The target was a cellulose synthase from Gammaproteobacteria, possibly a single domain of it: MSNSFGSHLAYFSEQQCGRQWRAFLGALAEELAEQMSDDEIQSFMYVLGRRMGESVQPAEASTLEEMEAAANAIWADWNWGLVRFKDVQTSLEIIHDCAPFRAAFGAAGISWSGALLEGIYSRWFEAFGAGDDLVLRQIEIEEGEVDSYRYRLAHRSLFG

The starting design was an 88-residue minibinder: KIKIKIFFYLLDFIAYAKMYKEVKESGDNDEELEELYEKAADVVEKAAEEAEDDDDDDTKELVDLMKYALESFEDNGFDDAIYALESL

Modelled complex:
């Protein structure tokens, strides 16, 4: 572990997955990987994320700062880490740290667990008024980050 | 302090403005340029409507810059207006 900040984040993420669920979630992740391709699992997790995002919505907010706080209230309640919204000129970056998905799903889930948050955030931005041409897509994390997930909300034309 | 819906309109507007510039630079297509201008104008109008009852100075400044950028679509001020929007 070459980044001490990353090792602290990994520790906190590990602590957030309840012990009563670990064996089941780990087995679920392994069975999904045996039965489905990564693309199929990503699609399934995205739909699951959209269902969760429909079921639980952040409190009504008027500003990005208020929406960020409302989302973080849910994440704190769920022990699913925290989020920052970062305005980067032509888009919004959504940076979610300390999600417990590696602890829950193990190595089998590394390639697809981020789709869960992709679905949740996609549904929430739709609920807060993002139009049909704004899309949310997962993007690469920075070197040395662990248990972190990044997304970009931008006009579809900017994704190529 | 910017209203969420206005920020969403800003993302749309910047995309339409960049596409307008690209079409103009690649060899004018008047029908496509008109369509992009109309889309940009529509989102500016919607952003202005959302800002009507907002006392926040940052929101008012953003909408005013979007209006200025829209008015400048055809001249050299366009790039400066977009740059100003991206700096907020």
């Amino acid at each position: 572990m070459s980044n001490s900040f990353g090792s602290h984040l990994a520790y906190f993420s590990e602590q957030q997955c309840g012990r009563q669920w670990r064996a089941f979630l780990g087995a679920l992740a392994e069975e999904l990987a045996e039965q489905m391709s990564d693309d199929e699992i990503q699609s399934f997790m995205y739909v699951l994320g959209r269902r969760m995002g429909e079921s639980v919505q952040p409190a009504e907010a008027s500003t990005l700062e208020e929406m960020e706080a409302a989302a973080n209230a849910i994440w704190a309640d769920w022990n699913w880490g925290l989020v920052r919204f970062k305005d980067v000129q032509t888009s919004l970056e959504i940076i979610h740290d300390c999600a417990p998905f590696r602890a829950a799903f193990g190595a089998a889930g590394i390639s697809w667990s981020g789709a869960l948050l992709e679905g949740i955030y996609s549904r929430w931005f739709e609920a807060f008024g993002a139009g049909d041409d704004l899309v949310l897509r997962q993007i690469e994390i920075e070197e040395g980050e662990v248990d972190s997930y990044r997304y970009r909300l931008a006009h579809r034309s900017l994704f190529g | 302090k910017i209203k969420i819906k206005i920020f969403f309109y800003l993302l749309d507007f910047i995309a339409y403005a960049k596409m307008y510039k690209e079409v103009k630079e690649s060899g004018d297509n008047d029908e496509e340029l008109e369509e992009l201008y109309e889309k940009a104008a529509d989102v500016v109008e919607k952003a202005a409507e959302e800002a009507e009852d907002d006392d926040d100075d940052d929101t008012k400044e953003l909408v005013d810059l979007m209006k200025y950028a829209l008015e400048s679509f055809e001249d050299n001020g366009f790039d400066d207006a977009i740059y100003a929007l991206e700096s907020l």

The site had a nonpolar middle formed by target Leu64, Met67, Leu92, Phe125, Phe128, Leu134 and Leu153. Around it lay more polar target residues, including Ser62 and Thr63, the stretch from Asp87 to Ser91, and His155 and Ser157. The binder laid its first helix across this surface, while its third helix reached target Gln89.

Every structure and binding effect described here was computed, and none was measured. Each step made one or two replacements in the baseline, meaning the best design up to that point.

The first step changed binder Lys1 to Ser and Phe8 to Met. Lys1 had only grazed target Thr63 and Glu65, whereas Phe8, in the first helix, had nestled among target Phe125, Phe128, Gly129, Ala130, Leu134 and Leu153. Predicted binding was essentially unchanged, and the baseline stayed. Met8 lost the two target phenylalanines but kept the other contacts, suggesting that a flexible nonpolar chain could fill enough of this pocket.

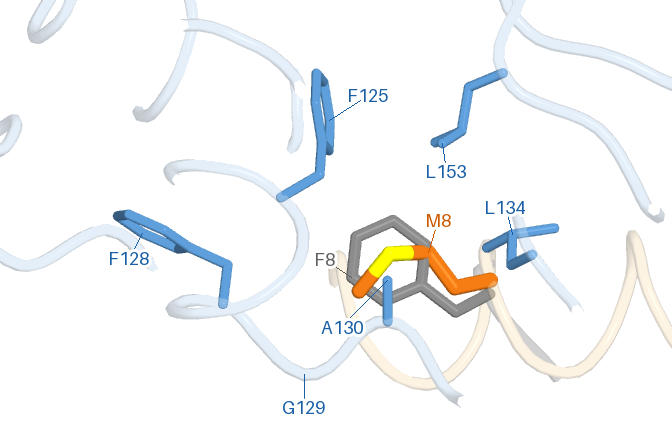
Binder Phe8 to Met, with the old side chain in gray, the new one in orange and target residues, including Phe125, Phe128 and Leu134, in blue. In every panel, a dashed line is a polar contact in that particular model; a bond that most other predictions lack is treated as absent in the text.

The next step changed the same pocket residue alone, binder Phe8 to Asn. Computed binding went down sharply, and the replacement was discarded. The binder could no longer be placed reliably on the target. Asparagine is short and polar, so it probably left the pocket underfilled while offering an amide that is costly to bury.

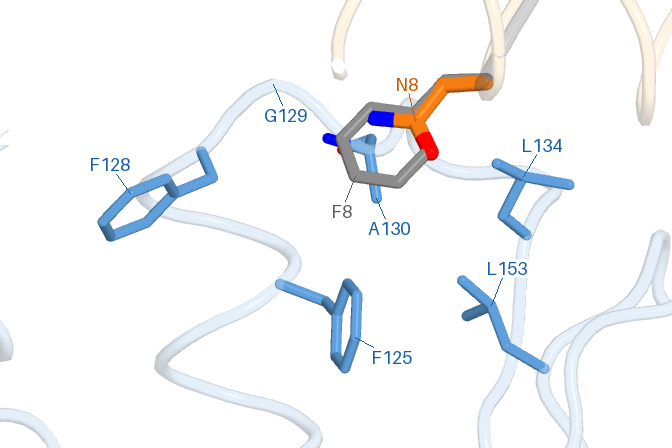
Binder Phe8 to Asn among target Phe125, Phe128, Leu134 and Leu153.

Two replacements in the binder's first helix followed, Phe7 to His and Ala15 to His. Phe7 had rested against target Leu64, Asp87 and Leu92, and Ala15 against target His155. The variant was a poorer predicted binder and was dropped. His15 hydrogen-bonded to target His155 and Ser157, but His7 kept only Leu64, and binder Met19 lost Ser157. The new bonds may not have repaid the lost packing, although neither replacement was tested alone.

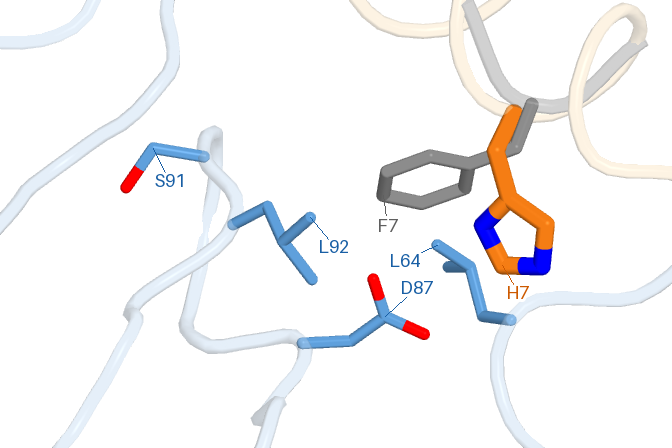
Binder Phe7 to His beside target Leu64, Asp87, Ser91 and Leu92.

The fourth step changed binder Met19 to Gln, farther along the helix, where methionine had leaned on target Ser157. Computed binding stayed about level, so the baseline kept Met19. Gln19 formed a hydrogen bond with the same serine. At this polar edge, that bond was apparently an even trade for the packing it replaced.

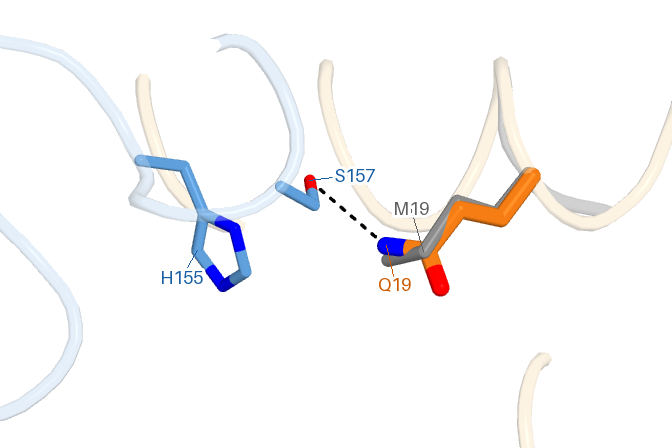
Binder Met19 to Gln near target His155 and Ser157.

Next came binder Lys5 to Arg, at a first-helix position that had only brushed target Phe128. This was expected to make little difference to affinity and was not retained. Arg5 lightly touched target Phe128 and Gly129. Exchanging one long, positive side chain for another probably mattered little with so little contact.

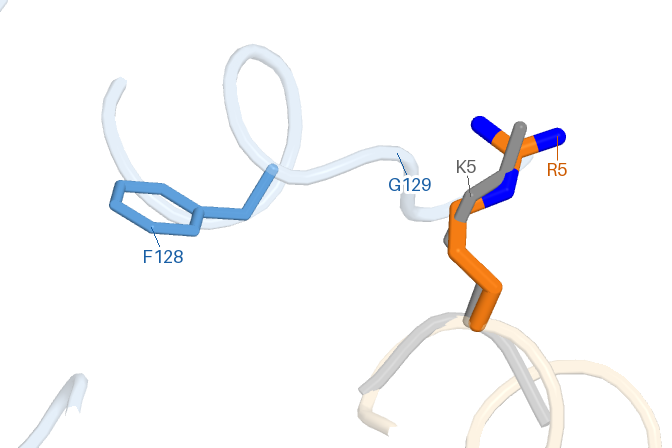
Binder Lys5 to Arg near target Phe128 and Gly129.

The sixth step combined binder Ile4 to Leu with Thr59 to Gly. Ile4, early in the first helix, had contacted target Ala61 through Leu64, Met67 and Phe128, with a backbone hydrogen bond to Ser62. Thr59, in the third helix, had no lasting target contact. Predicted binding was improved, and both replacements entered the baseline. Leu4 kept the hydrogen bond and every neighbor except Ala61, while Gly59 stayed off the interface. Leucine branches farther from the backbone and generally favors helices more than isoleucine, which may have helped. The contacts did not explain the gain, however, and neither replacement could take sole credit.

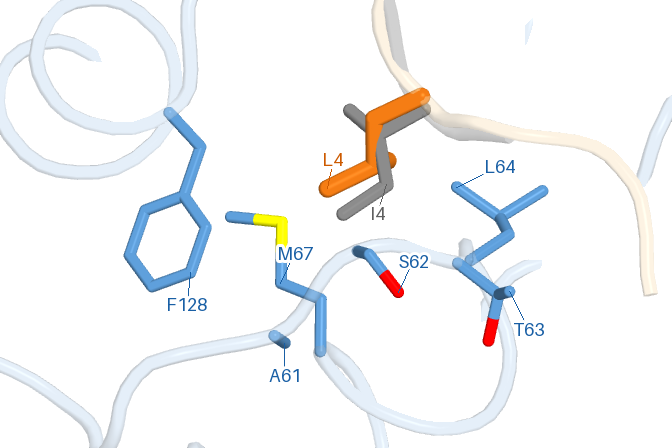
Binder Ile4 to Leu among target Ala61, Ser62, Leu64, Met67 and Phe128.

Binder Leu11 to Gly and Lys18 to Arg, both in the first helix, were then tried together. Leu11 had lain against target Ser91, Leu134 and Leu153, while Lys18 had skimmed target Thr90 and Leu158. The pair was expected to reduce affinity greatly and was rejected. No dependable model of the complex emerged. Gly11 was the likelier cause, since glycine both removes a nonpolar side chain and tends to loosen a helix.

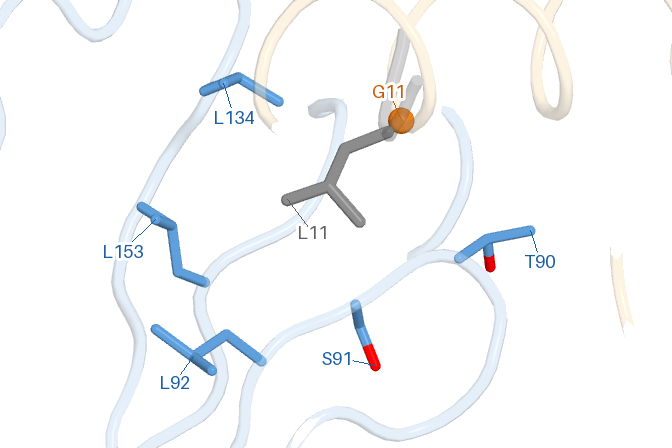
Binder Leu11 to Gly near target Ser91, Leu134 and Leu153.

The eighth step changed binder Lys3 to Pro, in the loop before the first helix, where lysine had made slight contact with target Ser62. Computed binding went up, and Pro3 was carried forward. Proline itself only grazed target Ser62 and Thr63, but binder Ile2 gained a backbone-to-backbone hydrogen bond with target Leu64. Proline restricts backbone rotation, so it plausibly held the loop in a shape suited to that pairing.

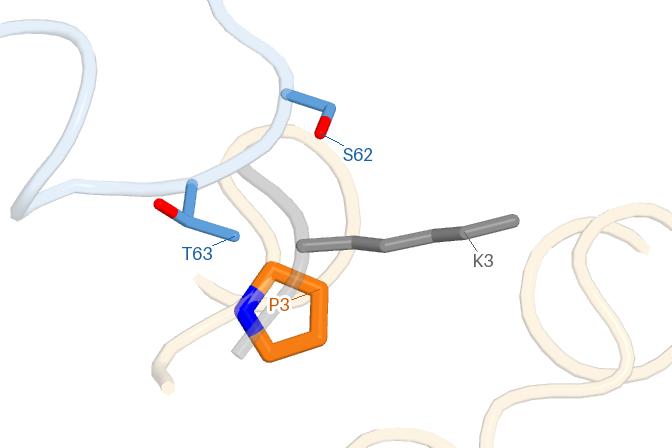
Binder Lys3 to Pro beside target Ser62 and Thr63.

The following step paired binder Ile2 to Tyr with Phe8 to Asn. Ile2 had both touched and hydrogen-bonded to target Leu64, and Phe8 had occupied the pocket at target Phe125, Leu134 and Leu153. Predicted binding was severely reduced, and the baseline stood. Again the bound arrangement was too uncertain to interpret. Asn8 alone had done the same earlier, so the step revealed little about Tyr2.

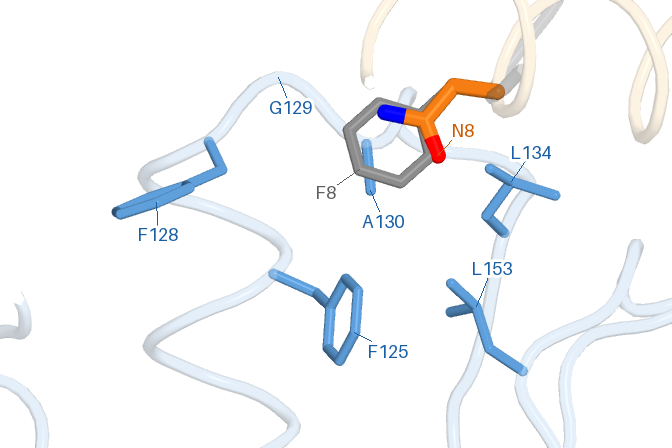
Binder Phe8 to Asn with target Phe125, Gly129, Ala130, Leu134 and Leu153.

The tenth step changed binder Tyr9 to Leu and Met19 to Gln. Tyr9, in the first helix, had made no consistent target contact, and Met19 had touched target Ser157. These replacements were expected to hurt, and neither was kept. Gln19 again hydrogen-bonded to Ser157, and binder Phe7 picked up target Asp87. In the third helix, however, binder Ile82 lost target Thr90, and binder Leu85 lost target Asp87 and Gln89. Because Gln19 had been neutral on an earlier baseline, suspicion fell on Leu9, which stayed off the target but may have shifted the binder's helices.

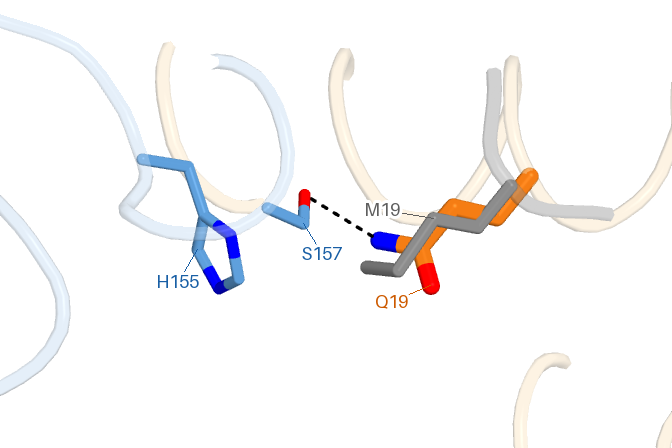
Binder Met19 to Gln alongside target His155 and Ser157.

Binder Ile2 to Thr and Leu85 to Met came next. Ile2 had engaged target Leu64, and Leu85 had sat against target Asp87, Gln89 and Thr90. The result was a better predicted binder and became the baseline. Thr2 preserved the Leu64 interactions and added hydrogen bonds to target Glu65 through both backbone and side chain. Met85 contacted target Asp87 and Ser91, binder Ile82 moved from target Thr90 to Gln89, and binder Lys18 lost target Leu158. A hydroxyl suits a nearby carboxylate, and methionine can bend along an uneven surface, so either replacement could have contributed.

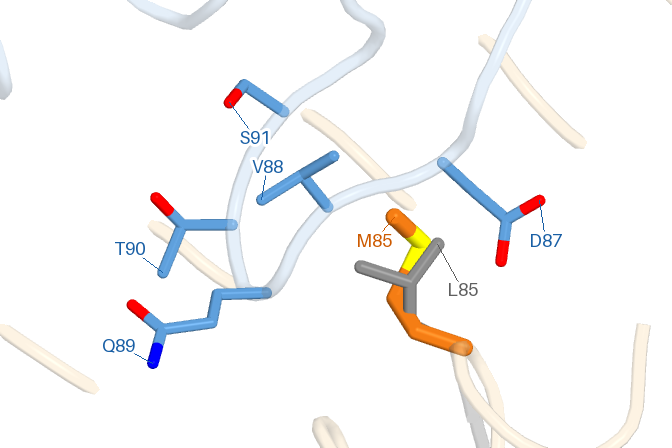
Binder Leu85 to Met beside the target stretch from Asp87 to Ser91.

The twelfth step changed binder Phe8 to His and Asp12 to Glu. Phe8 had filled its nonpolar pocket, and Asp12, one helical turn away, had touched target Leu134. Computed binding went down, and the baseline was retained. Glu12 still touched Leu134. His8 hydrogen-bonded to the backbone of target Gly129 and Ala130 but lost Phe125 and Leu153. Since methionine had been tolerated here without reaching Phe125, the pocket seemed to value nonpolar bulk extending to Leu153 more than a ring as such.

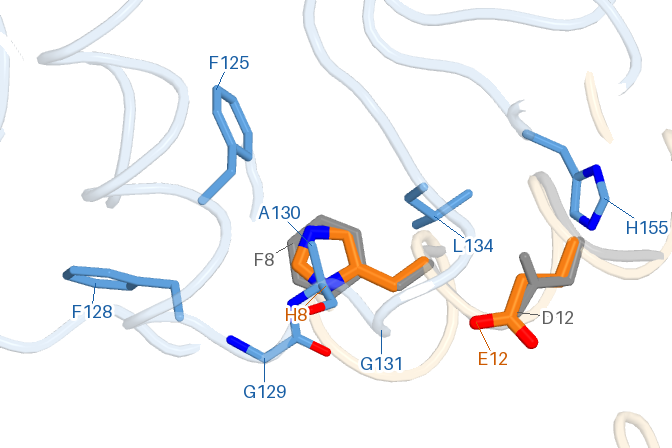
Binder Phe8 to His and Asp12 to Glu near target Phe125, Gly129, Ala130 and Leu134.

Another step joined binder Leu4 to Gln with Tyr16 to Arg. Leu4's neighbors had included target Leu64, Met67 and Phe128, and Tyr16, in the same helix, had rested on target His155. Predicted binding was much reduced, so both were set aside. Gln4 hydrogen-bonded to the backbone of target Ala61 and Phe128 but lost Leu64. Arg16 formed a salt bridge with target Asp133, yet binder Asp12 now lay near that same negative charge. Binder Phe8 gained target Met67 and Phe128, while binder Thr2 lost a bond to Glu65 and binder Met85 lost Asp87. Placing an amide in a nonpolar patch was a plausible cost, though the two replacements were not separated.

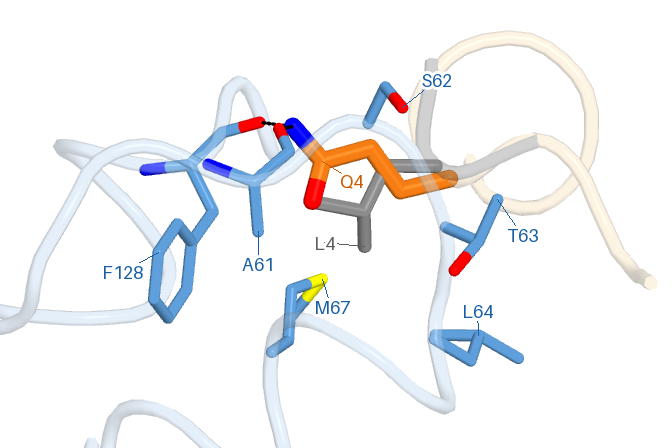
Binder Leu4 to Gln among target Ala61, Leu64, Met67 and Phe128.

The fourteenth step changed binder Thr2 to Asn and Asp12 to Thr. Thr2 had hydrogen-bonded to target Leu64 and Glu65, and Asp12 had contacted target Leu134. This variant was a far poorer predicted binder and was not adopted. Asn2 lost those bonds and merely brushed target Ser62. Thr12 touched target His155, which binder Tyr16 no longer reached. Release of the binder's opening loop probably contributed, but so might the rearrangement around His155.

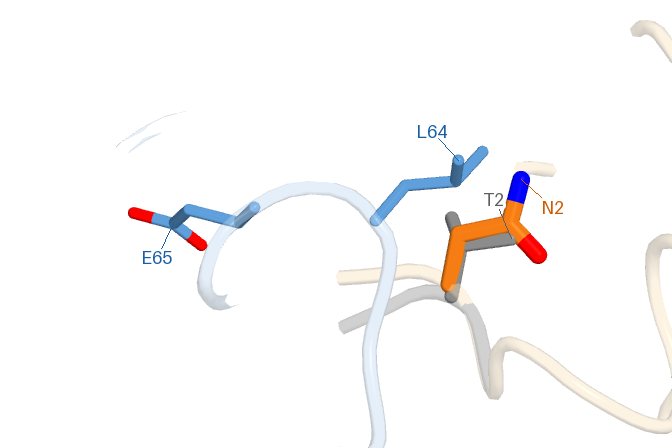
Binder Thr2 to Asn beside target Leu64 and Glu65.

The next replacement, binder Met85 to Leu, restored the starting residue where methionine had contacted target Asp87 and Ser91. It was expected to hurt greatly, and Met85 stayed. Leu85 made no persistent target contact, and binder Phe78 and Ile82 lost target Thr90 and Gln89, respectively. This single replacement suggested that methionine held the third helix against the target. Leucine had reached the target in earlier designs carrying Ile2, so the size of the penalty probably depended on the rest of the sequence.

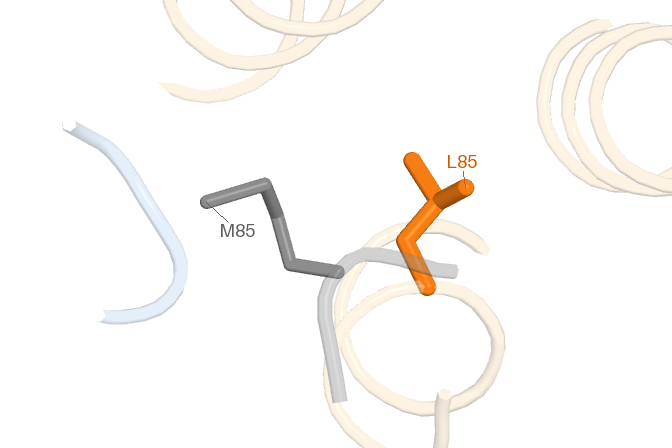
Binder Met85 to Leu, with the old binder laid onto the new pose and no target residue near enough to be drawn.

The best design overall was the one from the eleventh step, a far better predicted binder than the start, with a confidently modelled interface. It carried Ile2 to Thr, Lys3 to Pro, Ile4 to Leu, Thr59 to Gly and Leu85 to Met: KTPLKIFFYLLDFIAYAKMYKEVKESGDNDEELEELYEKAADVVEKAAEEAEDDDDDDGKELVDLMKYALESFEDNGFDDAIYAMESL

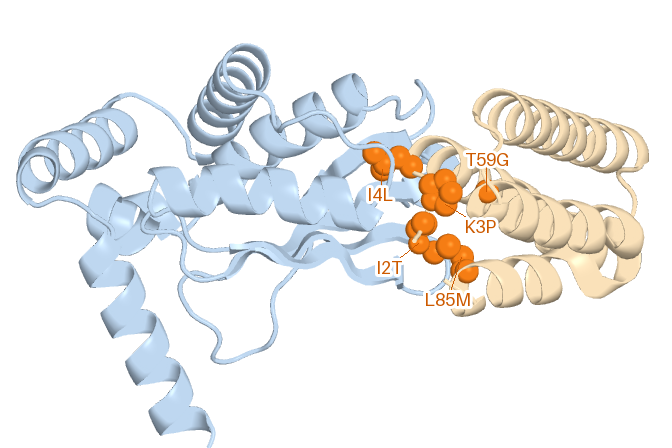
The whole final complex, with the target in pale blue, the binder in pale orange and side chains that differ from the start as orange spheres.

For this target, the predictions favored a nonpolar face on the binder's first helix: Leu4 and Phe7 around target Leu64, and Phe8 and Leu11 against target Leu134 and Leu153, with methionine apparently tolerated at position 8. They also favored a loop with Pro3 and Thr2, positioned to hydrogen-bond to target Leu64 and Glu65, and a flexible Met85 that, with Phe78 and Ile82, brought the third helix against target Asp87 to Ser91. Binder positions 5 and 19 accepted the long polar side chains tried there. The predictions disfavored designs with polar residues at binder positions 4, 7 or 8, glycine at 11, asparagine at 2 or a return to leucine at 85, although most of these were tested in pairs. New hydrogen bonds or a salt bridge did not rescue predicted binding when packing in the nonpolar middle was lost.